Student: Which surface does the binder cover on this lipocalin-like protein from Hydrotalea?

The target sequence is: MKYVLFIVLAVFIAIGCKKNDSVNYTAAIVGNWRYQNSQIDTLNSAGKLYNSHTVYDTALVTNFADSLQFTANDTAYYILGGRTTYTTYKVTNNQLSLMGSTDTARLLITQLNTVSLQLKINTNNLTINYYANFVKY

The starting minibinder is: GHHFGMEPPEVTNDFVYTTKAGQELNVLVVRLPSRPGISFKVIFAHDVDDEDDNFSVEMVLPRSATLDEIKERAAEEVERKLAQ

Predicted complex (target, then binder):
């Protein structure tokens, strides 16, 4: 199989020192993040945005983490159900892995900058994209 | 992630509904994260590929609602929306 585009990009990555094409999410995710809302995008059969719904009720409805903290030494802290929980985490490119004792949750980082973190949450349906949005504090 | 809390949103029903006026509509029902009942987004369109030809309404059902009850109620909400 020919990887013409990947081969060109891989050569530049191996030779150049470009942070932007790999975005150092490992360094950028370190910090404290407060939950803002969730977004549910429903796609049509052509893969286009068909409907979007935003959920603002954070703590009770979803039991979703009110806040996340990622430390520089591979520990993620988060509040779930009123309890502080922790796990080891790893960022590989744009994948965040939360490695618990019995399973590993894998989430895609779909936005990460100095103020915003967006995580794509896996669903059981390819026509639904489910995101959690956080702001840095 | 899924271990952060509640069930992710999902499609509960995907069907063609023939309205009282004889129109065939594509109806998609998406369960939303909510409490205390279960909220659903009912999305319907004549042509799902036409971005400008879809409508949505929300409905709330008891947690005990079956898939058939969700479908029947979604059809009722479609008719109510069309009558506006």
């Amino acid at each position: 199989m020919k990887y013409v585009l990947f081969i060109v990009l891989a050569v530049f990555i191996a030779i150049g020192c470009k942070k932007n094409d790999s975005v150092n999410y490992t360094a950028a995710i370190v910090g404290n993040w407060r939950y803002q809302n969730s977004q549910i995008d429903t796609l049509n059969s052509a893969g286009k945005l068909y409907n979007s719904h935003t959920v603002y009720d954070t703590a009770l409805v979803t039991n979703f983490a009110d806040s996340l903290q990622f430390t520089a030494n591979d520990t993620a802290y988060y509040i779930l159900g009123g309890r502080t929980t922790y796990t080891t985490y790893k960022v590989t490119n744009n994948q965040l892995s939360l490695m618990g004792s019995t399973d590993t949750a894998r989430l895609l980082i779909t936005q990460l900058n100095t103020v915003s973190l967006q995580l794509k949450i896996n669903t059981n349906n390819l026509t639904i994209n489910y995101y959690a949005n956080f702001v840095k504090y | 992630g899924h271990h952060f809390g509640m069930e992710p949103p999902e499609v509960t029903n995907d069907f063609v509904y023939t309205t009282k006026a004889g129109q065939e509509l594509n109806v998609l029902v998406v369960r939303l994260p909510s409490r205390p009942g279960i909220s659903f987004k009912v999305i319907f369109a004549h042509d799902v590929d036409d971005e400008d030809d879809n409508f949505s309404v929300e409905m709330v059902l008891p947690r005990s609602a079956t898939l058939d009850e969700i479908k029947e109620r979604a059809a009722e909400e479609v008719e109510r929306k069309l009558a506006q």

Tutor: It spans strands and neighboring loops. Binder F4, in a loop near the N-terminus, sits in a hydrophobic patch formed by target F64, A65, L68, Y78, L98 and L107. Binder P9 rests on target I40, I128 and Y130, while the binder's third and fourth strands lie along target Y50, N51 and H53. All structures and binding outcomes here are computed predictions, not assay measurements.

Student: With the starting design as the baseline, what do F4Y, P8L and E58N do?

Tutor: Predicted affinity decreases, and the mutant has no reliable pose. Tyrosine adds a hydroxyl where F4 meets mostly nonpolar groups, leucine replaces a rigid loop proline against target T123, and asparagine shortens the side chain bonded to target H53. Any of these could contribute.

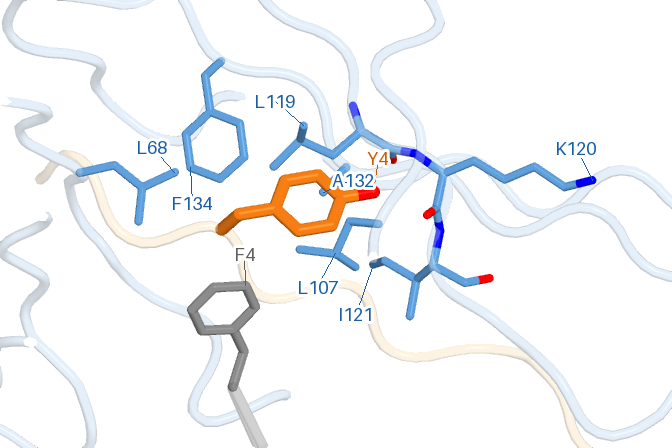
F4Y overlaid on the baseline pose near target L68, L107 and I121, with the old side chain gray, the new one orange and target residues blue. These views use one predicted model apiece and draw its polar contacts as dashes; some don't hold up in repeat predictions, and the text doesn't count them.

Student: What about G5Q, M6D and E58T?

Tutor: They are expected to hurt badly, leaving the placement uncertain. Binder M6 packs on target V61, a job that suits charged aspartate poorly. Losing glycine may also restrict the loop's backbone.

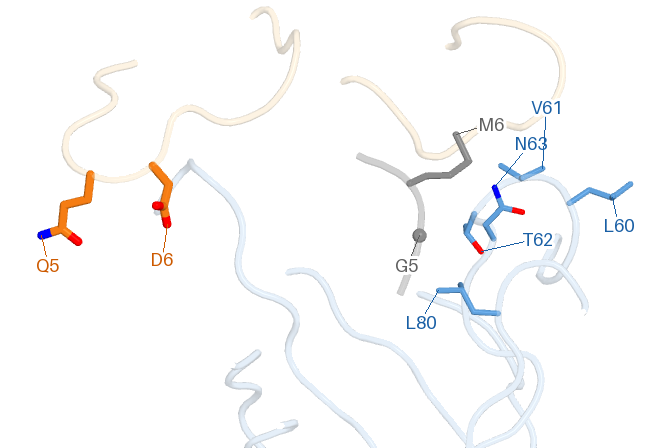
M6D and G5Q overlaid on the baseline pose near target V61, T62 and N63.

Student: And P8L with E10A and N54S?

Tutor: This is a much poorer predicted binder, with no dependable pose. Binder E10 only grazes target I128, so the likelier costs are losing the proline's rigidity and shortening N54, which rests on target Y50.

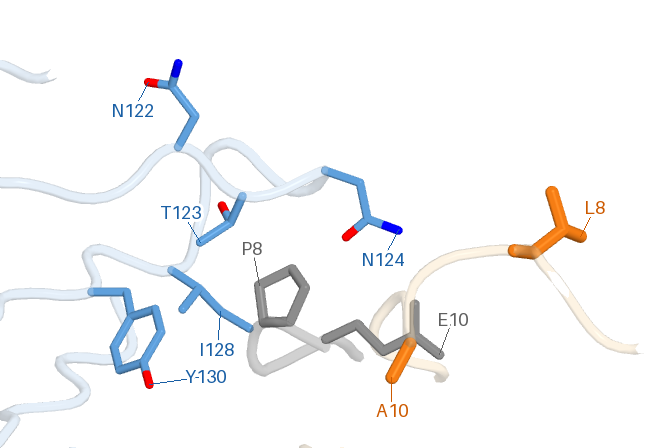
P8L and E10A overlaid on the baseline pose near target T123 and I128.

Student: How does F4M, E10A, V30L and S34P fare?

Tutor: The modelled interaction gets far weaker, and the binder cannot be placed with confidence. Flexible methionine may fill F4's patch less well, and proline may distort the loop at binder position 34, but the causes cannot be separated.

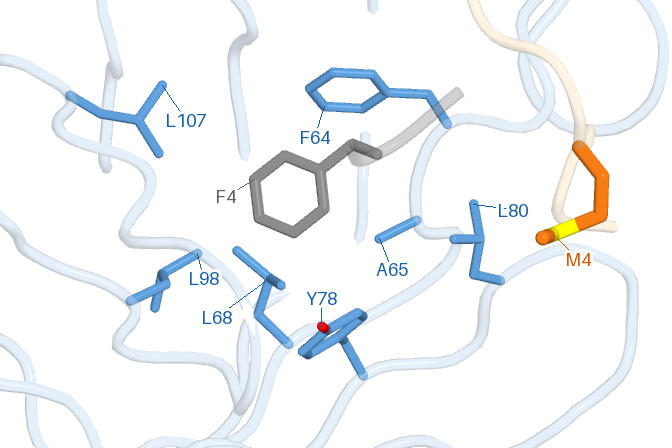
F4M overlaid on the baseline pose near target F64, L68 and Y78.

Student: What comes of H3L, P8E and R63K?

Tutor: Predicted affinity increases greatly, making this the baseline. Binder H3 only brushes target Y78 and L80, whereas L3 packs on target L98 and A105, plausibly because leucine suits that nonpolar surface. E8 keeps the contact with target T123, and binder position 63 stays off the interface. The pose also shifts, bringing binder V30 onto target I40 and binder L32 onto target Y130, so no single replacement earns the credit.

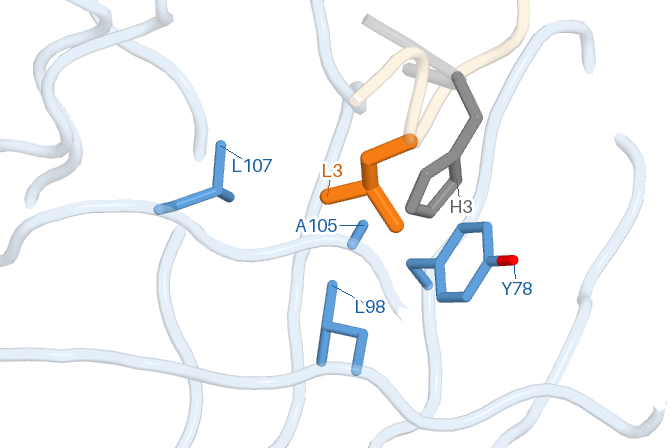
H3L near target Y78, L98, A105 and L107.

Student: Building on that, what about F4L, F40L and D53N?

Tutor: That is expected to hurt considerably. Binder L4 keeps target F64 and gains L107, but leaves L68 and Y78. On the third strand, F40 covers target V55, L60 and V61, while L40 finds no lasting contact. Binder position 53 touches nothing either way. The pose shifts, and the lost hydrophobic packing may explain the drop.

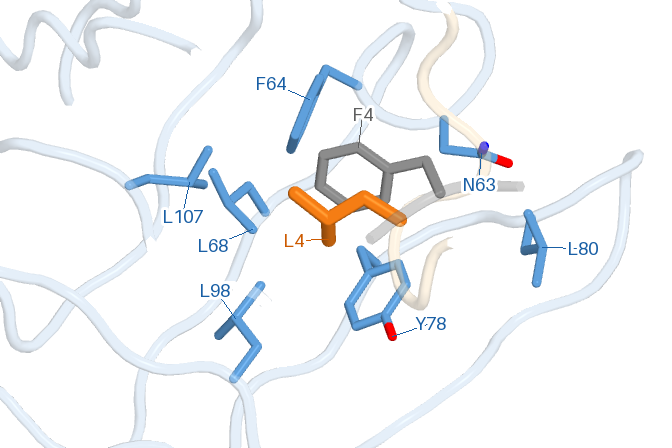
F4L near target F64, L68, Y78 and L107.

Student: What happens with P9V, V30I, F40I and E58T?

Tutor: The modelled interaction gets weaker. Binder V9 keeps proline's packing and adds a backbone hydrogen bond with target N124, and I30 trades target I40 for I128. Binder I40 loses target V55, while T58 still bonds to target H53 but no longer packs on it. Binder F55 also loses its backbone bond to target N51. These losses seem to outweigh the gains.

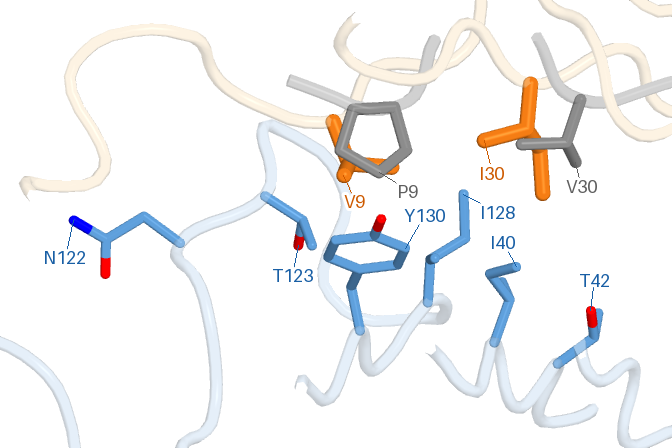
P9V and V30I near target I40, T123, I128 and Y130.

Student: How about V11L, S34N, F44L and E58A?

Tutor: Predicted affinity decreases sharply. Binder F44, on the third strand, lies across target I40, T42, N51 and H53, a broad surface that leucine hardly reaches. A58 cannot hydrogen-bond to target H53 through its side chain, so that region probably suffers from both replacements. Binder L11 remains peripheral, and N34 loses serine's faint contacts.

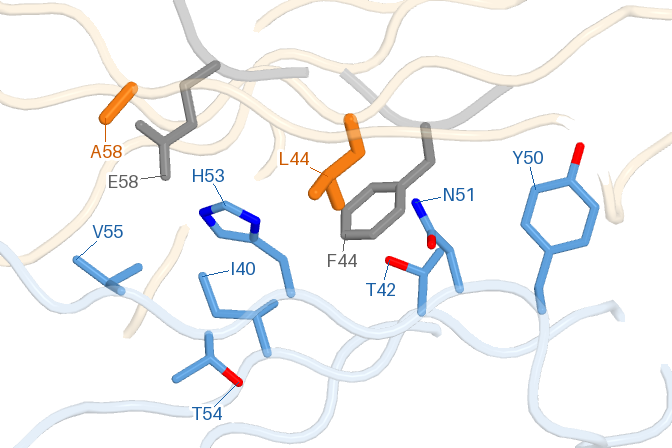
F44L and E58A near target T42, N51 and H53.

Student: And M6F, S34T and F40L?

Tutor: They give a far poorer predicted binder. Binder F6 reaches target F64 and L107, and T34 packs on target L60. However, binder F4 loses F64, binder I38 loses L60, and L40 makes no steady contact. The new contacts may simply displace existing ones.

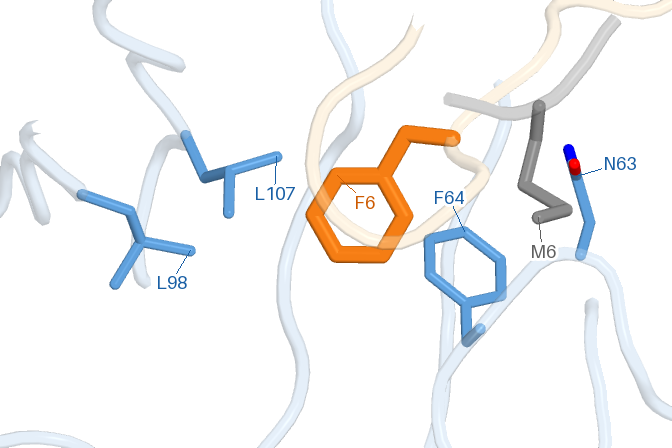
M6F near target F64, L98 and L107, with the old binder overlaid on the new pose.

Student: What do F4L, P33K and H46Y do?

Tutor: The modelled interaction gets much weaker. Binder P33 packs on target Y130 and forms a backbone hydrogen bond with target T62; lysine only packs on T62. Nearby binder R35 loses its backbone bond with target L60, suggesting that proline holds this loop in shape. Binder Y46 loses histidine's contact with target Y50, and L4 sits on target Y78 and L98.

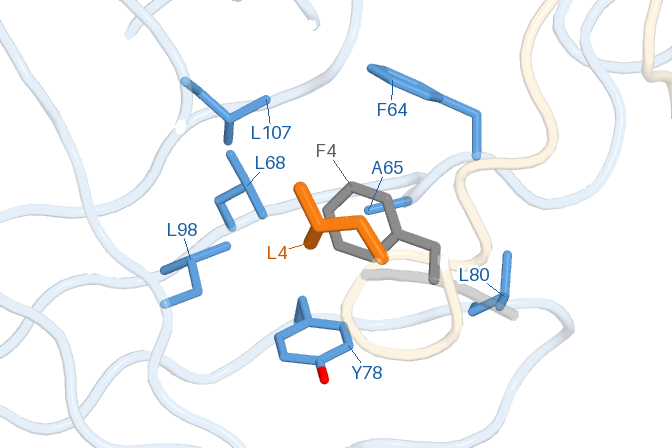
F4L near target F64, Y78 and L98.

Student: What about L3W, I38A, D52N and E58R?

Tutor: Expect them to hurt severely, with no trustworthy pose. Tryptophan may be too bulky for L3's place by target L98 and A105. Alanine shortens the side chain resting on target L60, and arginine reverses the charge beside target H53.

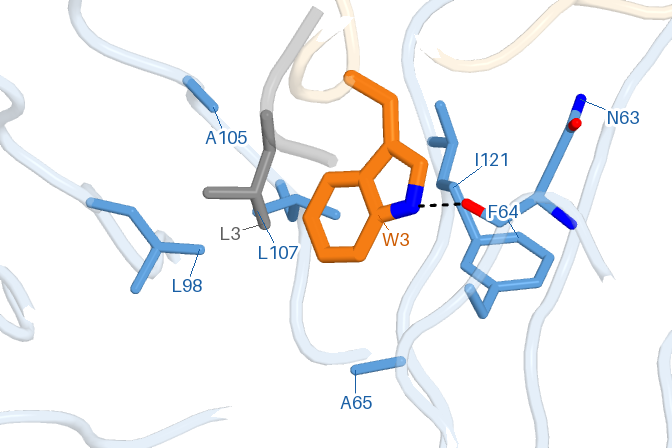
L3W near target L98, A105 and L107.

Student: And I38A and E58R together with F44V?

Tutor: There is a large decrease in predicted affinity. Binder A38 leaves target L60, V44 merely skims target Y50, and R58 loses the hydrogen bond to target H53. The backbone bond from binder F55 to target N51 goes too. Valine seems too small to cover phenylalanine's surface.

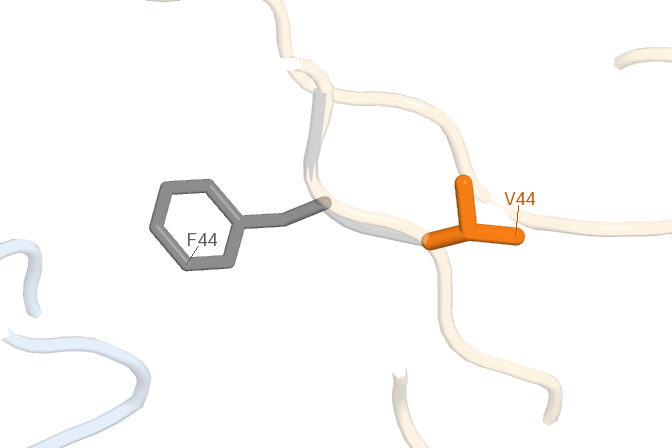
F44V, with the old binder overlaid on the new pose and no target residue close enough to draw.

Student: How do F4L, N26H and K41L fare?

Tutor: This mutant is a better predicted binder and becomes the baseline. Binder L4 keeps target Y78 but loses F64 and L68, H26 on the second strand just brushes target Y50, and position 41 has no steady contact before or after. Binder L32 gains target I40 as V30 moves to target I128. These contacts don't explain the gain well, though F4L is evidently tolerable in some combinations.

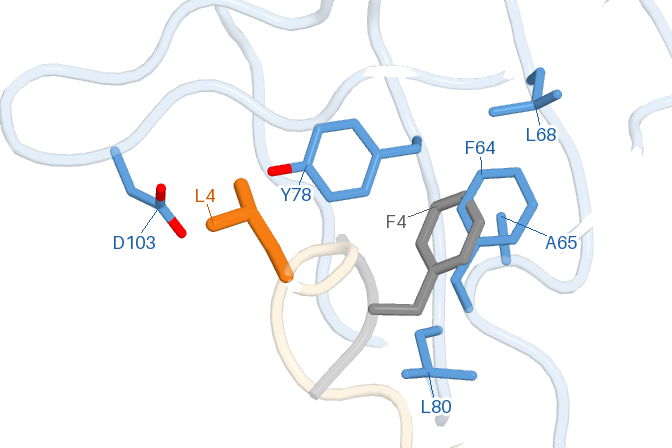
F4L near target F64, L68 and Y78.

Student: From there, what about F40L, V42I, D53N and T66S?

Tutor: The modelled interaction gets stronger, so these replacements join the baseline. Binder L40 keeps only target L60, I42 keeps target H53 but loses I40, and N53 and S66 make no steady contact. The benefit may lie elsewhere, as binder L4 gains target A65 and L68 and binder L3 gains target G100, although M6 loses some packing. F40L and D53N also appear in a much poorer predicted binder, so their company seems to matter.

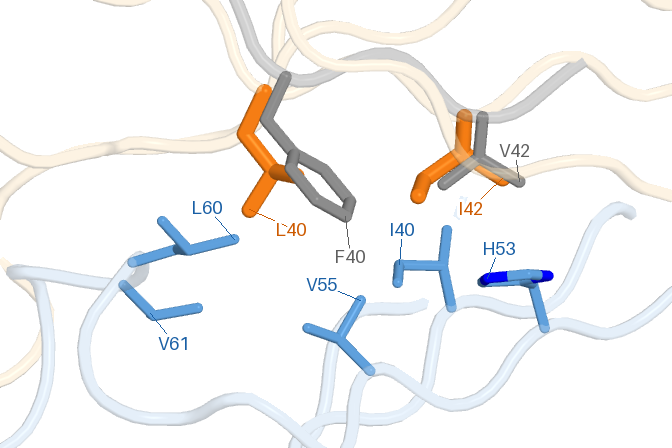
F40L and V42I near target H53, V55 and L60.

Student: What comes of P33N, I42N and E58K?

Tutor: Predicted affinity decreases steeply, and no convincing pose emerges. The mutant gives up the proline against target N63 and Y130, makes the packing residue at target H53 polar, and reverses the charge of the glutamate bonded to that histidine. Each is a plausible cause.

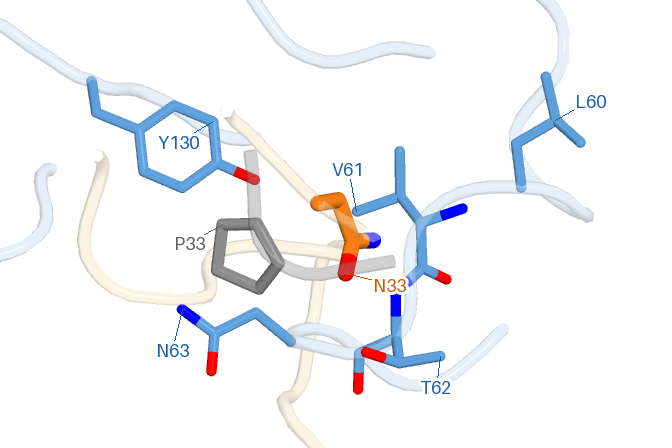
P33N overlaid on the baseline pose near target T62, N63 and Y130.

Student: How about L3M, E8H and R35I?

Tutor: They are expected to hurt greatly. The binder adopts a different pose, with I35 on target Y78 and L98 instead of making arginine's backbone bond with target L60. Binder M3 loses leucine's packing around target A105, and H8 loses glutamate's hydrogen bonds to target N124. With so much movement, cause and consequence are hard to separate.

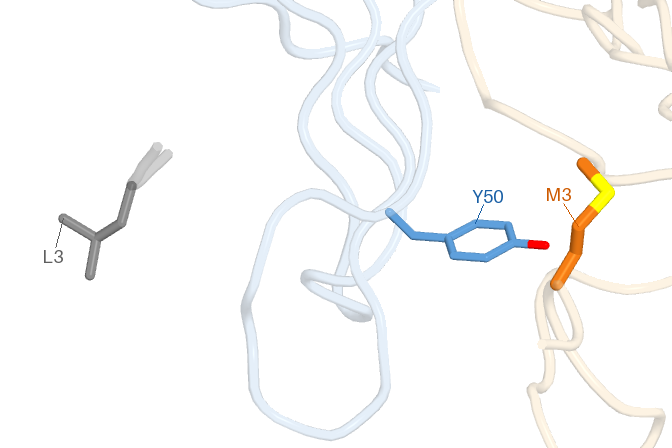
L3M near target Y50, with the old binder overlaid on the new pose.

Student: And E7Q, L41F, I42V and N54P?

Tutor: The result is a poorer predicted binder. Binder V42 adds target I40, and F41 stays off the interface. But Q7 loses a backbone bond to target N63, and P54, which has no hydrogen-bond donor, only packs on target Y50 and N51. Binder L4 also leaves target A65 and L68. Extra packing apparently fails to compensate.

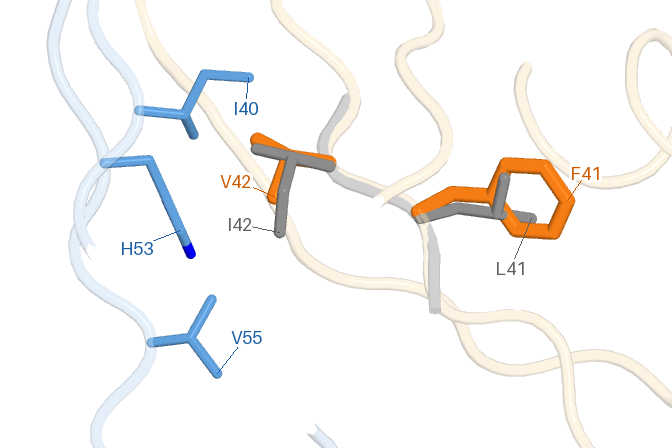
I42V and L41F near target I40, H53 and V55.

Student: What do P9N, V11G and E51P do?

Tutor: The modelled interaction gets far weaker. Binder N9 loses proline's packing on target T123 and Y130, G11 loses a faint contact, and P51 loses the hydrogen bond to target N44. Binder G5 and M6 also lose backbone bonds to target N63, suggesting that the N-terminal loop loosens.

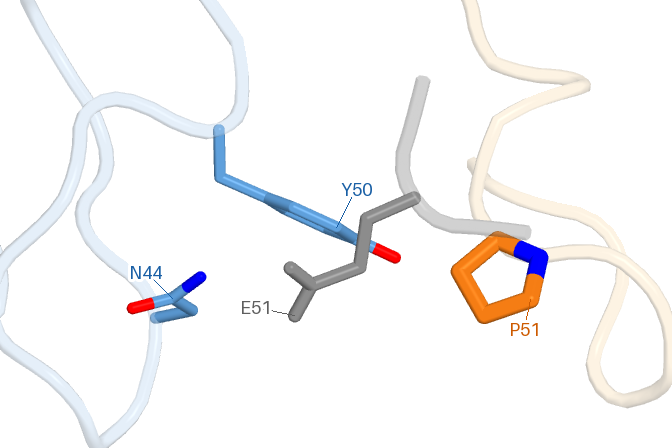
E51P near target N44 and Y50.

Student: Which design comes out best overall?

Tutor: The one carrying H3L, F4L, P8E, N26H, F40L, K41L, V42I, D53N, R63K and T66S. It is a far better predicted binder than the start, with a confidently modelled interface.

Its sequence is: GHLLGMEEPEVTNDFVYTTKAGQELHVLVVRLPSRPGISLLIIFAHDVDDEDNNFSVEMVLPKSASLDEIKERAAEEVERKLAQ

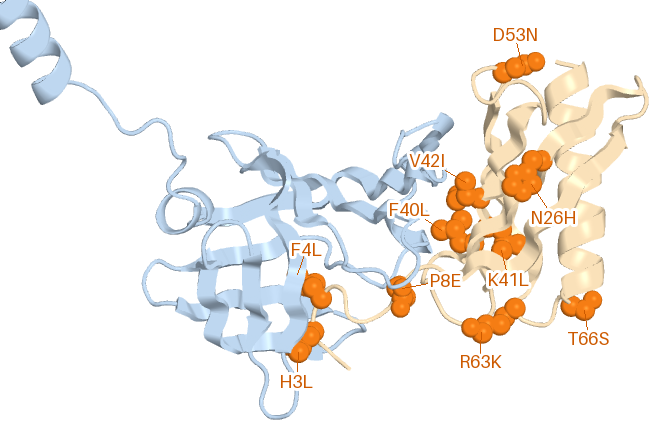
The final complex, with the target pale blue, the binder pale orange and side chains that differ from the start as orange spheres.

Student: So what does this target want from a binder?

Tutor: The predictions favor a loop with hydrophobic anchors: leucine at binder position 3 near target A105, and leucine or phenylalanine at 4 against target F64, L68 and Y78. Binder E8 supplies hydrogen bonds to target N124, P9 and P33 pack on target Y130, and backbone bonds tie the binder's loops to target L60, T62 and N63.

Along the strands, they favor nonpolar residues at binder positions 40 and 42, the broad ring of F44 against target N51 and H53, and hydrogen-bonding side chains at E51, N54 and E58.

They argue against shrinking F44, putting polar residues in place of P9 or P33, and replacing E58, which is changed only in poorer predicted binders. Because every mutant combines replacements, these preferences are inferences, and an added contact is no sure gain when existing packing or backbone bonds are lost.